Reading mutations in a minibinder against a VapC toxin

The target is a type II toxin-antitoxin system VapC family toxin.

Target sequence: MILIDSNIIIALFDSNDVHHKKAVSLLKAIGEQRVYTLSVNLLEIYSVIARRCRERKYDCRTALEQLRMLETNLNIIWVENQKTIHDEIVDKIIETKGKINYIDAIILKYCLDNNAVLKSFDKNLISEYETVRKN

Starting minibinder: SELSDEERIKRRKRFVANTAALSFITELLEKHPDLLTDDQKERLRDIMNEIKASGFNMDPEEVEAKIKAALQ

A model of the two together, with the target as the first chain:
């Protein structure tokens, strides 16, 4: 199972993203393998694109409608146990001194629990993922 | 319910081709605008919007044909 982080999807969607070409190359390298993202990643993706519309003067209605269409091509895993794991997620944020955020900590827990391979451009998240996987 | 393996692979091929086309158009517009007329730029931006509106699911041969036509 390959799980892709929000920053890869954002970079694929927004061709002006500094990581756009890197994201395209990553998608090509994955080939025909199944890729997934979590429902909590949608929170970040929509929030980031909405913010970019305001800051960069994109037409927000057009961009968000296009993002909704991209979503139909994503394999979304819906996280339904957030209440149950909340304290563990907060403890992880504290442990890393805030280097990873709440959504990142959910991603890490999902990857650990399911032996998923994480793809992300976030160096802090990848470093923590490698640490957790080895233990 | 679930897509067949053939349908999933077809969608992945479309997604890859559509993102590569988006990258190509963006590079032309950002790095080589002097090679394009205003009409060509507008047509290329329309193709970018069409790709995104399709959810990155346009037929790769159609995308290629539209880009070639826009550059005439």

Every structure and binding outcome here is a computational estimate, and none has been measured.

We begin with E27W, in the binder's first helix, and predicted binding is weaker. E27 forms a salt bridge with the target's K21. Tryptophan has no charge to offer that lysine and finds no lasting partner, and the binder shifts on the target.

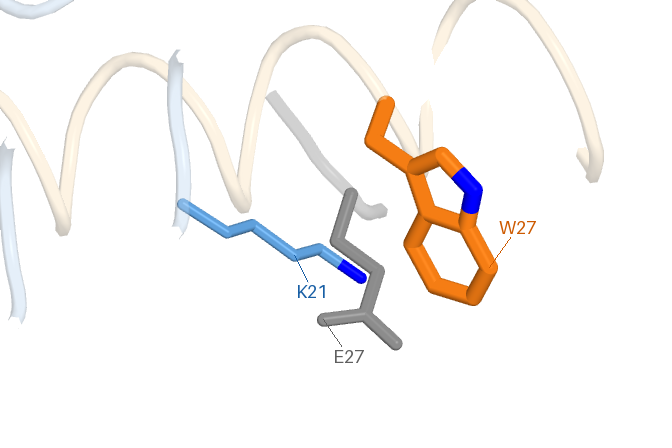
E27W beside the target's K21, with the old side chain gray, the new one orange and target residues blue. In every panel, a dashed line is a polar contact in that particular model; only those that persist from model to model count as bonds in the text.

The next mutant pairs V16I with L22W in the same helix, and it ranks much worse. Isoleucine keeps valine's contacts with the target's L27 and K28. Tryptophan only grazes the target's S15, where leucine rested, and as the pose moves, binder T26 loses its hydrogen bond to that serine. This mutant alone cannot tell us which mutation is responsible.

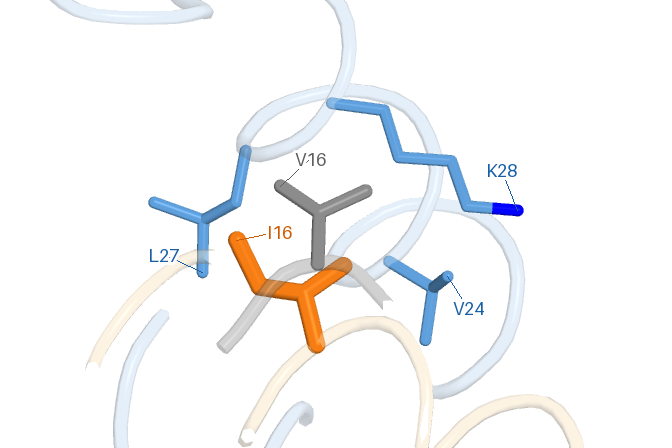
V16I with the target's V24, L27 and K28.

S23E together with F56L is predicted to destabilize the complex severely. Binder S23 lies against the target's H20, while F56, in a loop, touches the target's F13 and L70. We have added a charge at one site and removed an aromatic ring at another, and the mutant cannot be placed reliably enough to examine either.

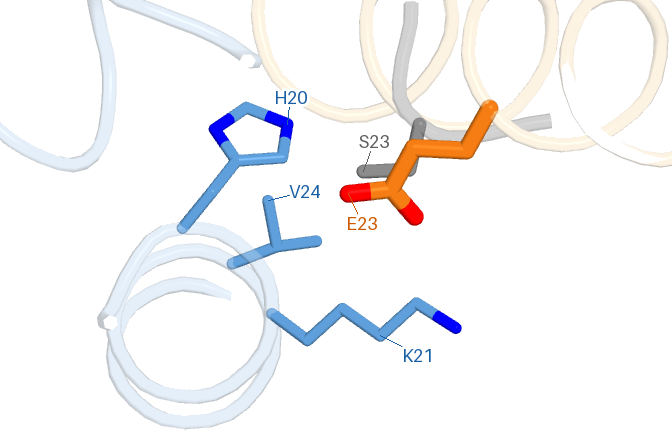
S23E with the target's H20, K21 and V24.

With D5P, predicted binding is reduced. D5, early in the first helix, makes a salt bridge with the target's R34, and proline makes no persistent contact. Losing that charge pair is the likely cost, so we keep the aspartate.

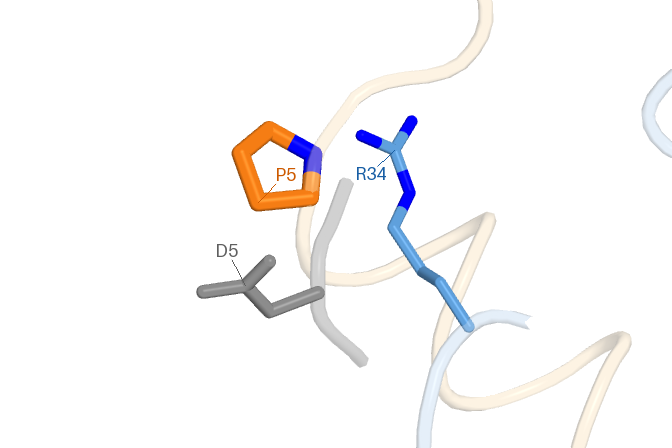
D5P beside the target's R34.

R12Q is predicted to strengthen binding. The binder's arginine hydrogen-bonds to the backbone of the target's G31 and Q33 and leans on V35. Glutamine gives up V35 but keeps the hydrogen bonds, and binder N57 now reaches the target's N73. A shorter, neutral side chain may do the same job without bringing positive charge near the target's R34. This becomes the best design so far, and we build on it.

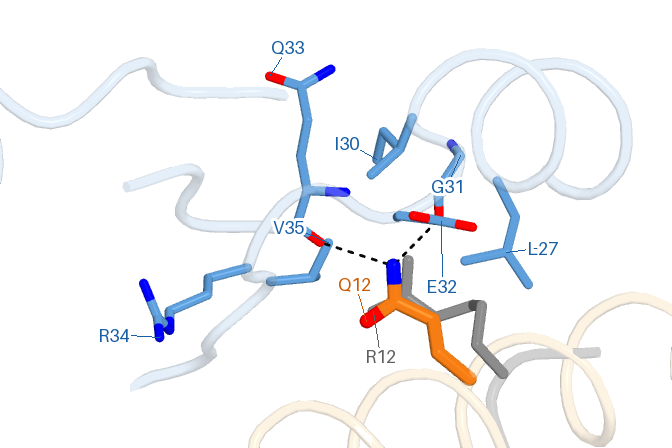
R12Q with the target's L27 and the stretch from I30 to V35.

Now to the binder's loop, where G55A makes predicted binding much weaker. The glycine backbone hydrogen-bonds to the target's N73, and with alanine there is no dependable pose. Glycine fits tight spaces and adopts backbone angles that other residues resist, so even a methyl group may be too much.

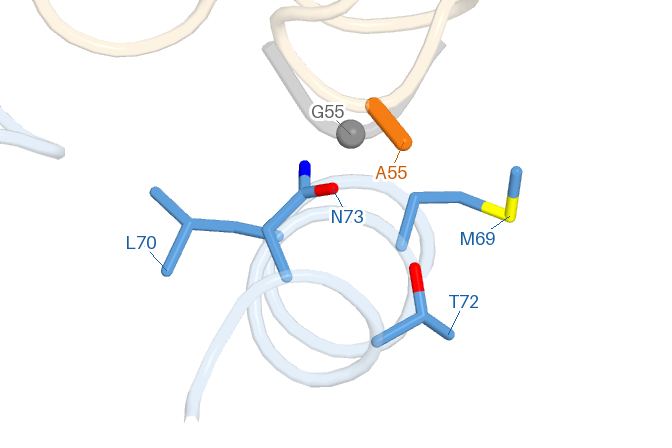
G55A with the target's M69, L70, T72 and N73.

G55M, at the same position, also ranks far worse. Methionine is long and flexible, but again the binder's placement is uncertain. That fits a need for glycine itself in the backbone approach to the target's N73.

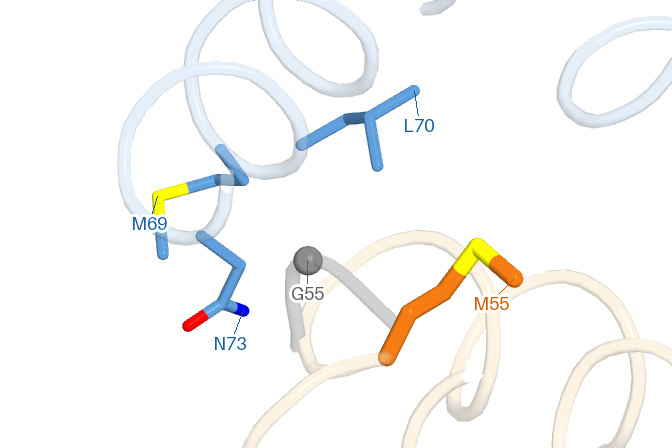
G55M, laid onto the earlier design's pose, with the target's M69, L70 and N73.

In the second helix, K52D is predicted to weaken binding sharply. The lysine lies against the target's Q66, and the mutant yields no trustworthy arrangement. Aspartate is both shorter and opposite in charge, and either difference could matter.

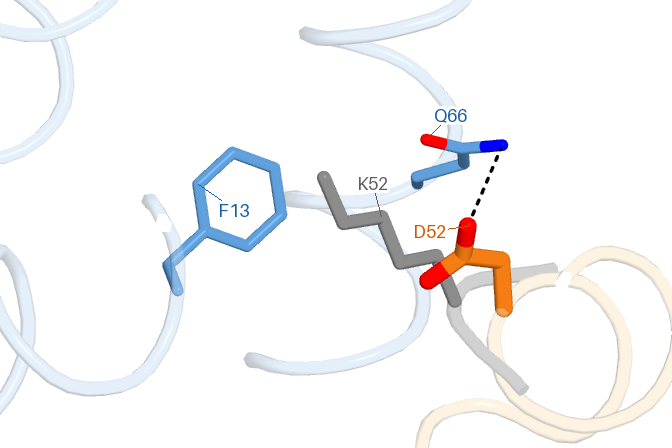
K52D with the target's F13 and Q66.

When we combine E30M with K52V, predicted binding is greatly reduced. Binder E30 only brushes the target's N16, whereas K52 has a real contact with Q66. No reliable pose emerges. Valine, like aspartate, lacks lysine's reach and positive charge, but we cannot exclude a cost from the methionine.

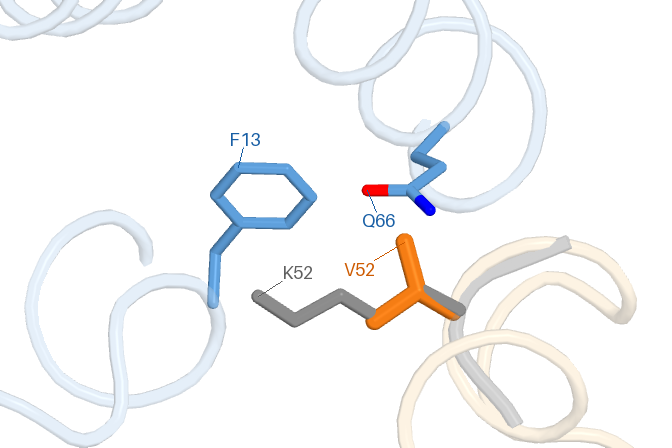
K52V, laid onto the earlier design's pose, with the target's F13 and Q66.

S23Y with M48N ranks much worse than the best design so far. Tyrosine touches the target's H20 and K21 but loses the serine's hydrogen bond to H20. In the second helix, asparagine drops methionine's faint contact with the target's S15, and neighboring binder N49 loses its hydrogen bond to Q66. The cost could come from either site.

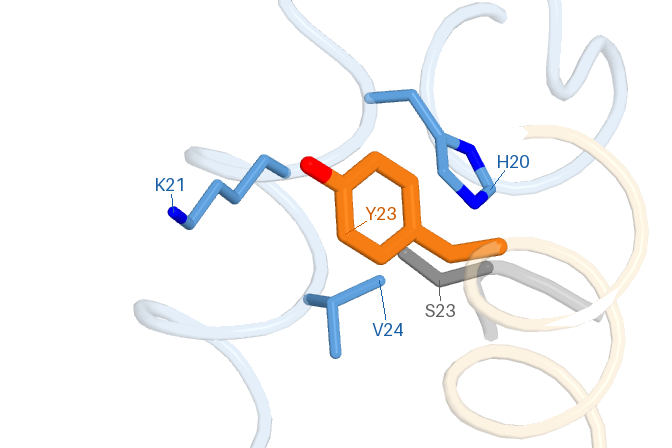
S23Y with the target's H20, K21 and V24.

F56L, this time alone, is predicted to destabilize the complex substantially. Phenylalanine spans the target's F13 and L70, while leucine reaches only L70. Lost aromatic contact may be the reason, and this mutation could well account for the earlier result with S23E.

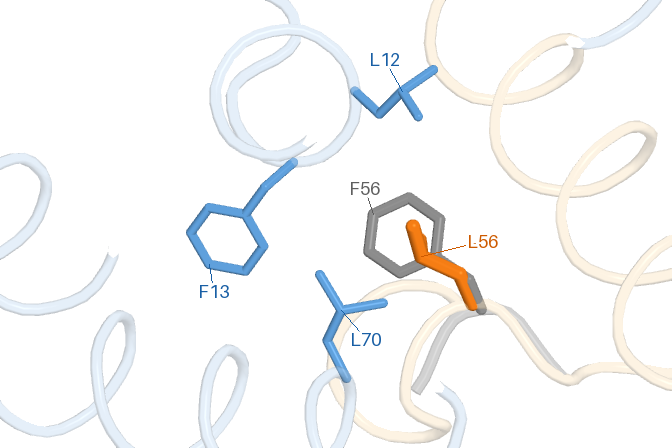
F56L with the target's L12, F13 and L70.

With F56M, predicted binding is again much weaker. Methionine does reach both F13 and L70 on the target, so the contacts alone do not explain it. Taken with leucine, it suggests that this patch prefers a flat, rigid ring to a merely hydrophobic chain.

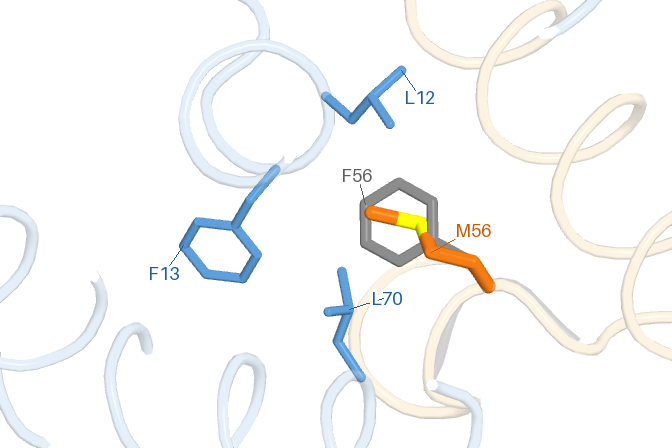
F56M with the target's L12, F13 and L70.

Back in the first helix, T26Y is predicted to weaken binding. Threonine hydrogen-bonds to the target's S15. Tyrosine still touches S15 but bonds to the target's N16 instead, and binder L22 loses its contact with S15. The ring's new contacts apparently do not repay the disturbance nearby.

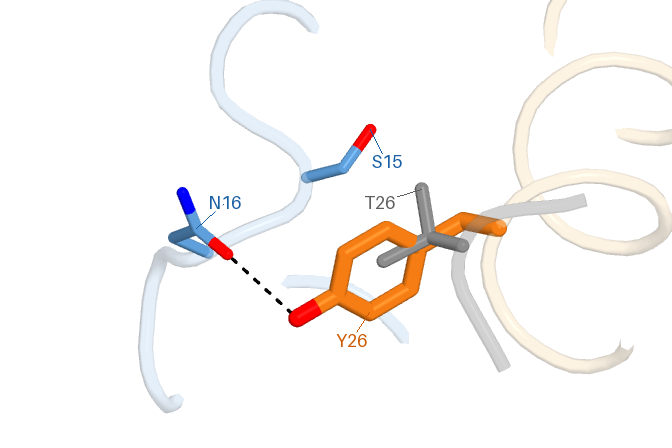
T26Y with the target's S15 and N16.

We try V16I by itself, and predicted binding is improved. Isoleucine keeps the contacts with the target's L27 and K28 and extends to G31. Its extra carbon probably fills a little space beside a residue that has no side chain. This also points to L22W as the trouble in the earlier pair. The best design so far now carries R12Q and V16I.

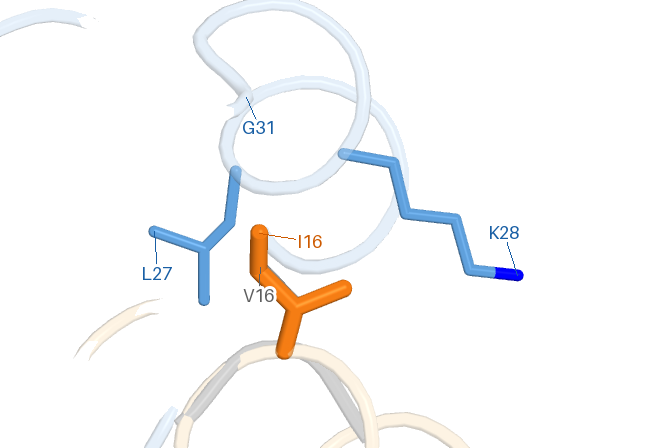
V16I with the target's L27, K28 and G31.

On that background, L22F ranks far worse. Leucine sits against the target's S15, but phenylalanine holds no stable contact. Along the helix, binder I16 loses the target's K28, and binder S23 loses its hydrogen bond to H20. The ring may disturb how the helix lies.

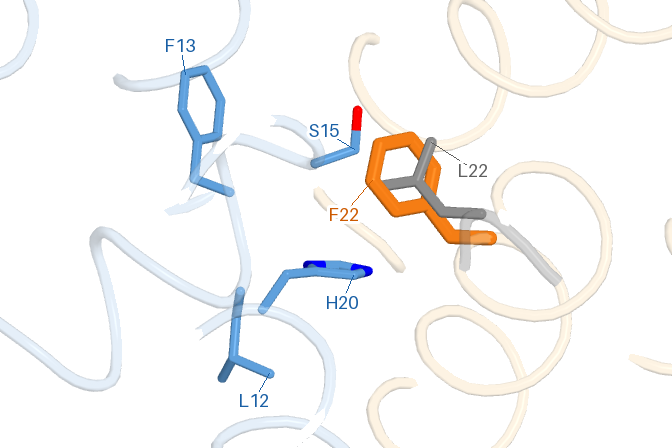
L22F with the target's L12, F13, S15 and H20.

T19S and S23L together are predicted to stabilize the complex. At binder position 19, serine trades threonine's contacts with the target's L12 and L27 for V24. At 23, leucine gives up the hydrogen bond to H20 but lies across the target's H20, K21 and V24. Binder F15 gains the target's L74 and binder L22 gains H20, although T26 loses its hydrogen bond to S15. Better nonpolar packing plausibly outweighs the lost bonds, but neither mutation can take the credit alone. Both join the best design so far.

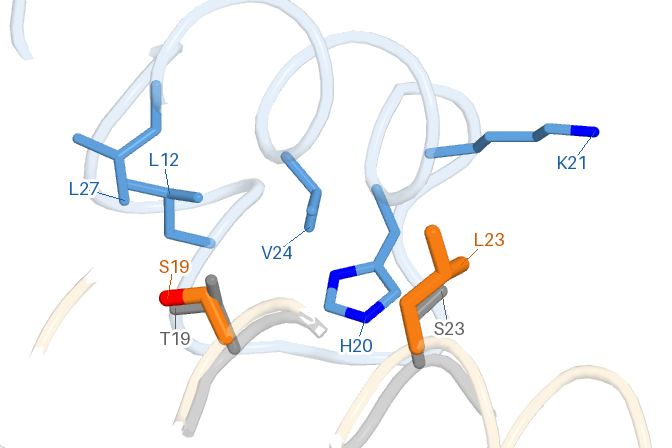
T19S and S23L with the target's L12, H20, K21, V24 and L27.

For L22M with G55Q, predicted binding is far weaker. Binder L22 touches the target's S15 and H20, G55 bonds to N73, and the mutant has no convincing pose. Having seen alanine and methionine at 55, we suspect the loss of glycine, which leaves the effect of L22M unknown.

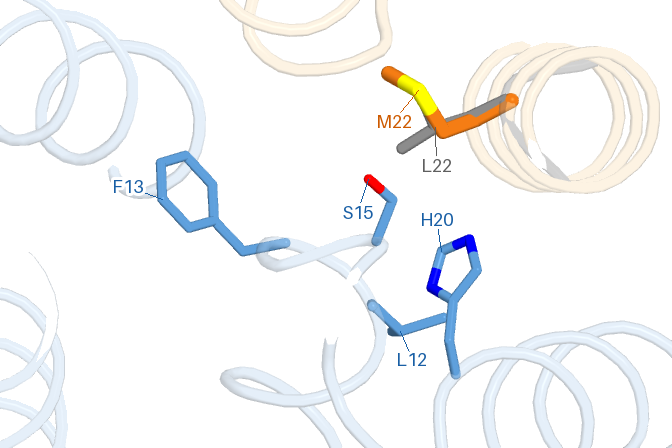
L22M, laid onto the earlier design's pose, with the target's L12, F13, S15 and H20.

A53L, in the second helix, leaves predicted binding essentially unchanged. Alanine only skims the target's Q66 and M69, and leucine does no more, while binder R11 loses a contact with N73. The added bulk seems to find nothing to fill, so alanine stays.

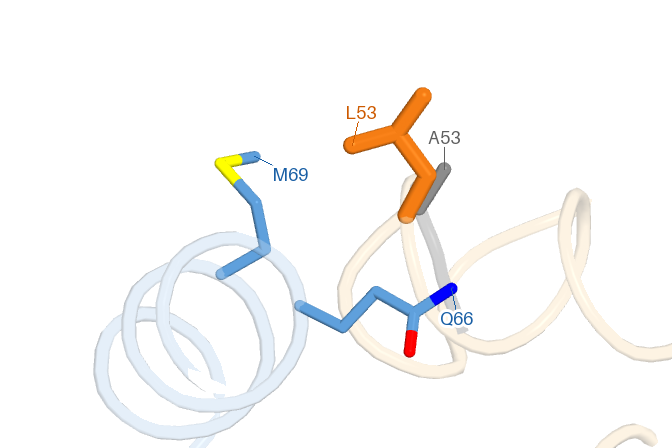
A53L with the target's Q66 and M69.

We return to L22F, now alongside S19 and L23, and predicted binding is greatly reduced. This time the ring keeps leucine's contacts with the target's S15 and H20. However, binder L23 loses H20, R11 loses its packing against N73, and N49 loses its hydrogen bond to Q66. As before, the cost seems to spread beyond the mutated site.

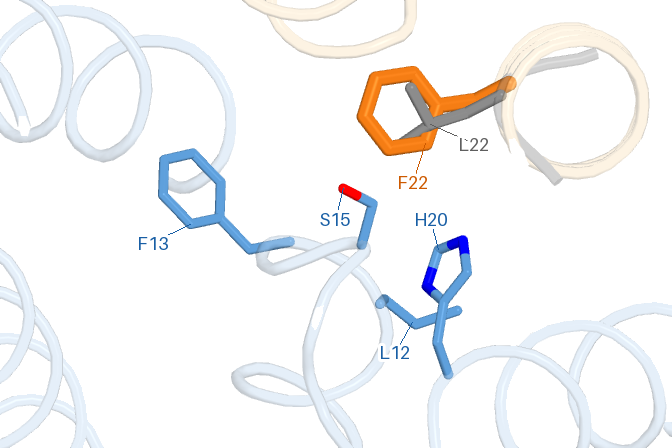
L22F with the target's L12, F13, S15 and H20.

The best design overall carries R12Q, V16I, T19S and S23L. Its predicted binding is much stronger than that of the starting design, and its interface is modelled with confidence.

Final sequence: SELSDEERIKRQKRFIANSAALLFITELLEKHPDLLTDDQKERLRDIMNEIKASGFNMDPEEVEAKIKAALQ

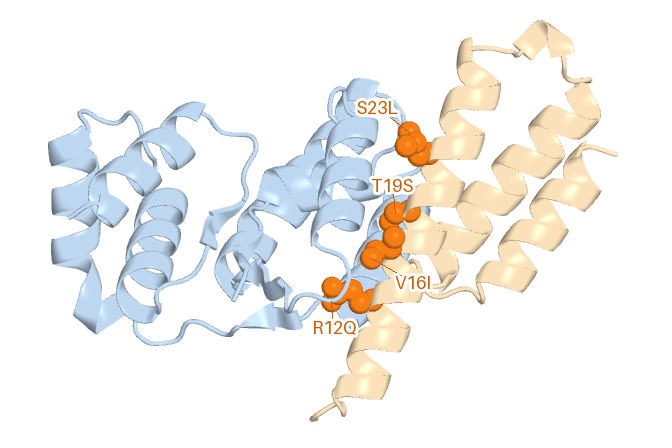
The whole final complex, with the target pale blue, the binder pale orange and the side chains that differ from the start as orange spheres.

So what does this target want? Along the binder's first helix, the predictions favor moderately sized hydrophobic side chains: isoleucine at 16 against the target's L27, K28 and G31, leucine at 22 against S15 and H20, and leucine at 23, paired with serine at 19, around V24. Binder F15 adds contacts with the target's L27, L70 and L74, though we never vary it. Around this core, they favor neutral glutamine at 12 for the target's backbone, threonine at 26, and the acidic D5 and E27 facing the target's R34 and K21.

In the second helix and loop, the predictions favor lysine at 52 against the target's Q66 and F13, glycine at 55 beside N73, and phenylalanine at 56 on F13 and L70. They argue against any side chain at 55, a short one at 52, a nonaromatic one at 56, rings at 22 or 26, and giving up the salt bridges from D5 and E27.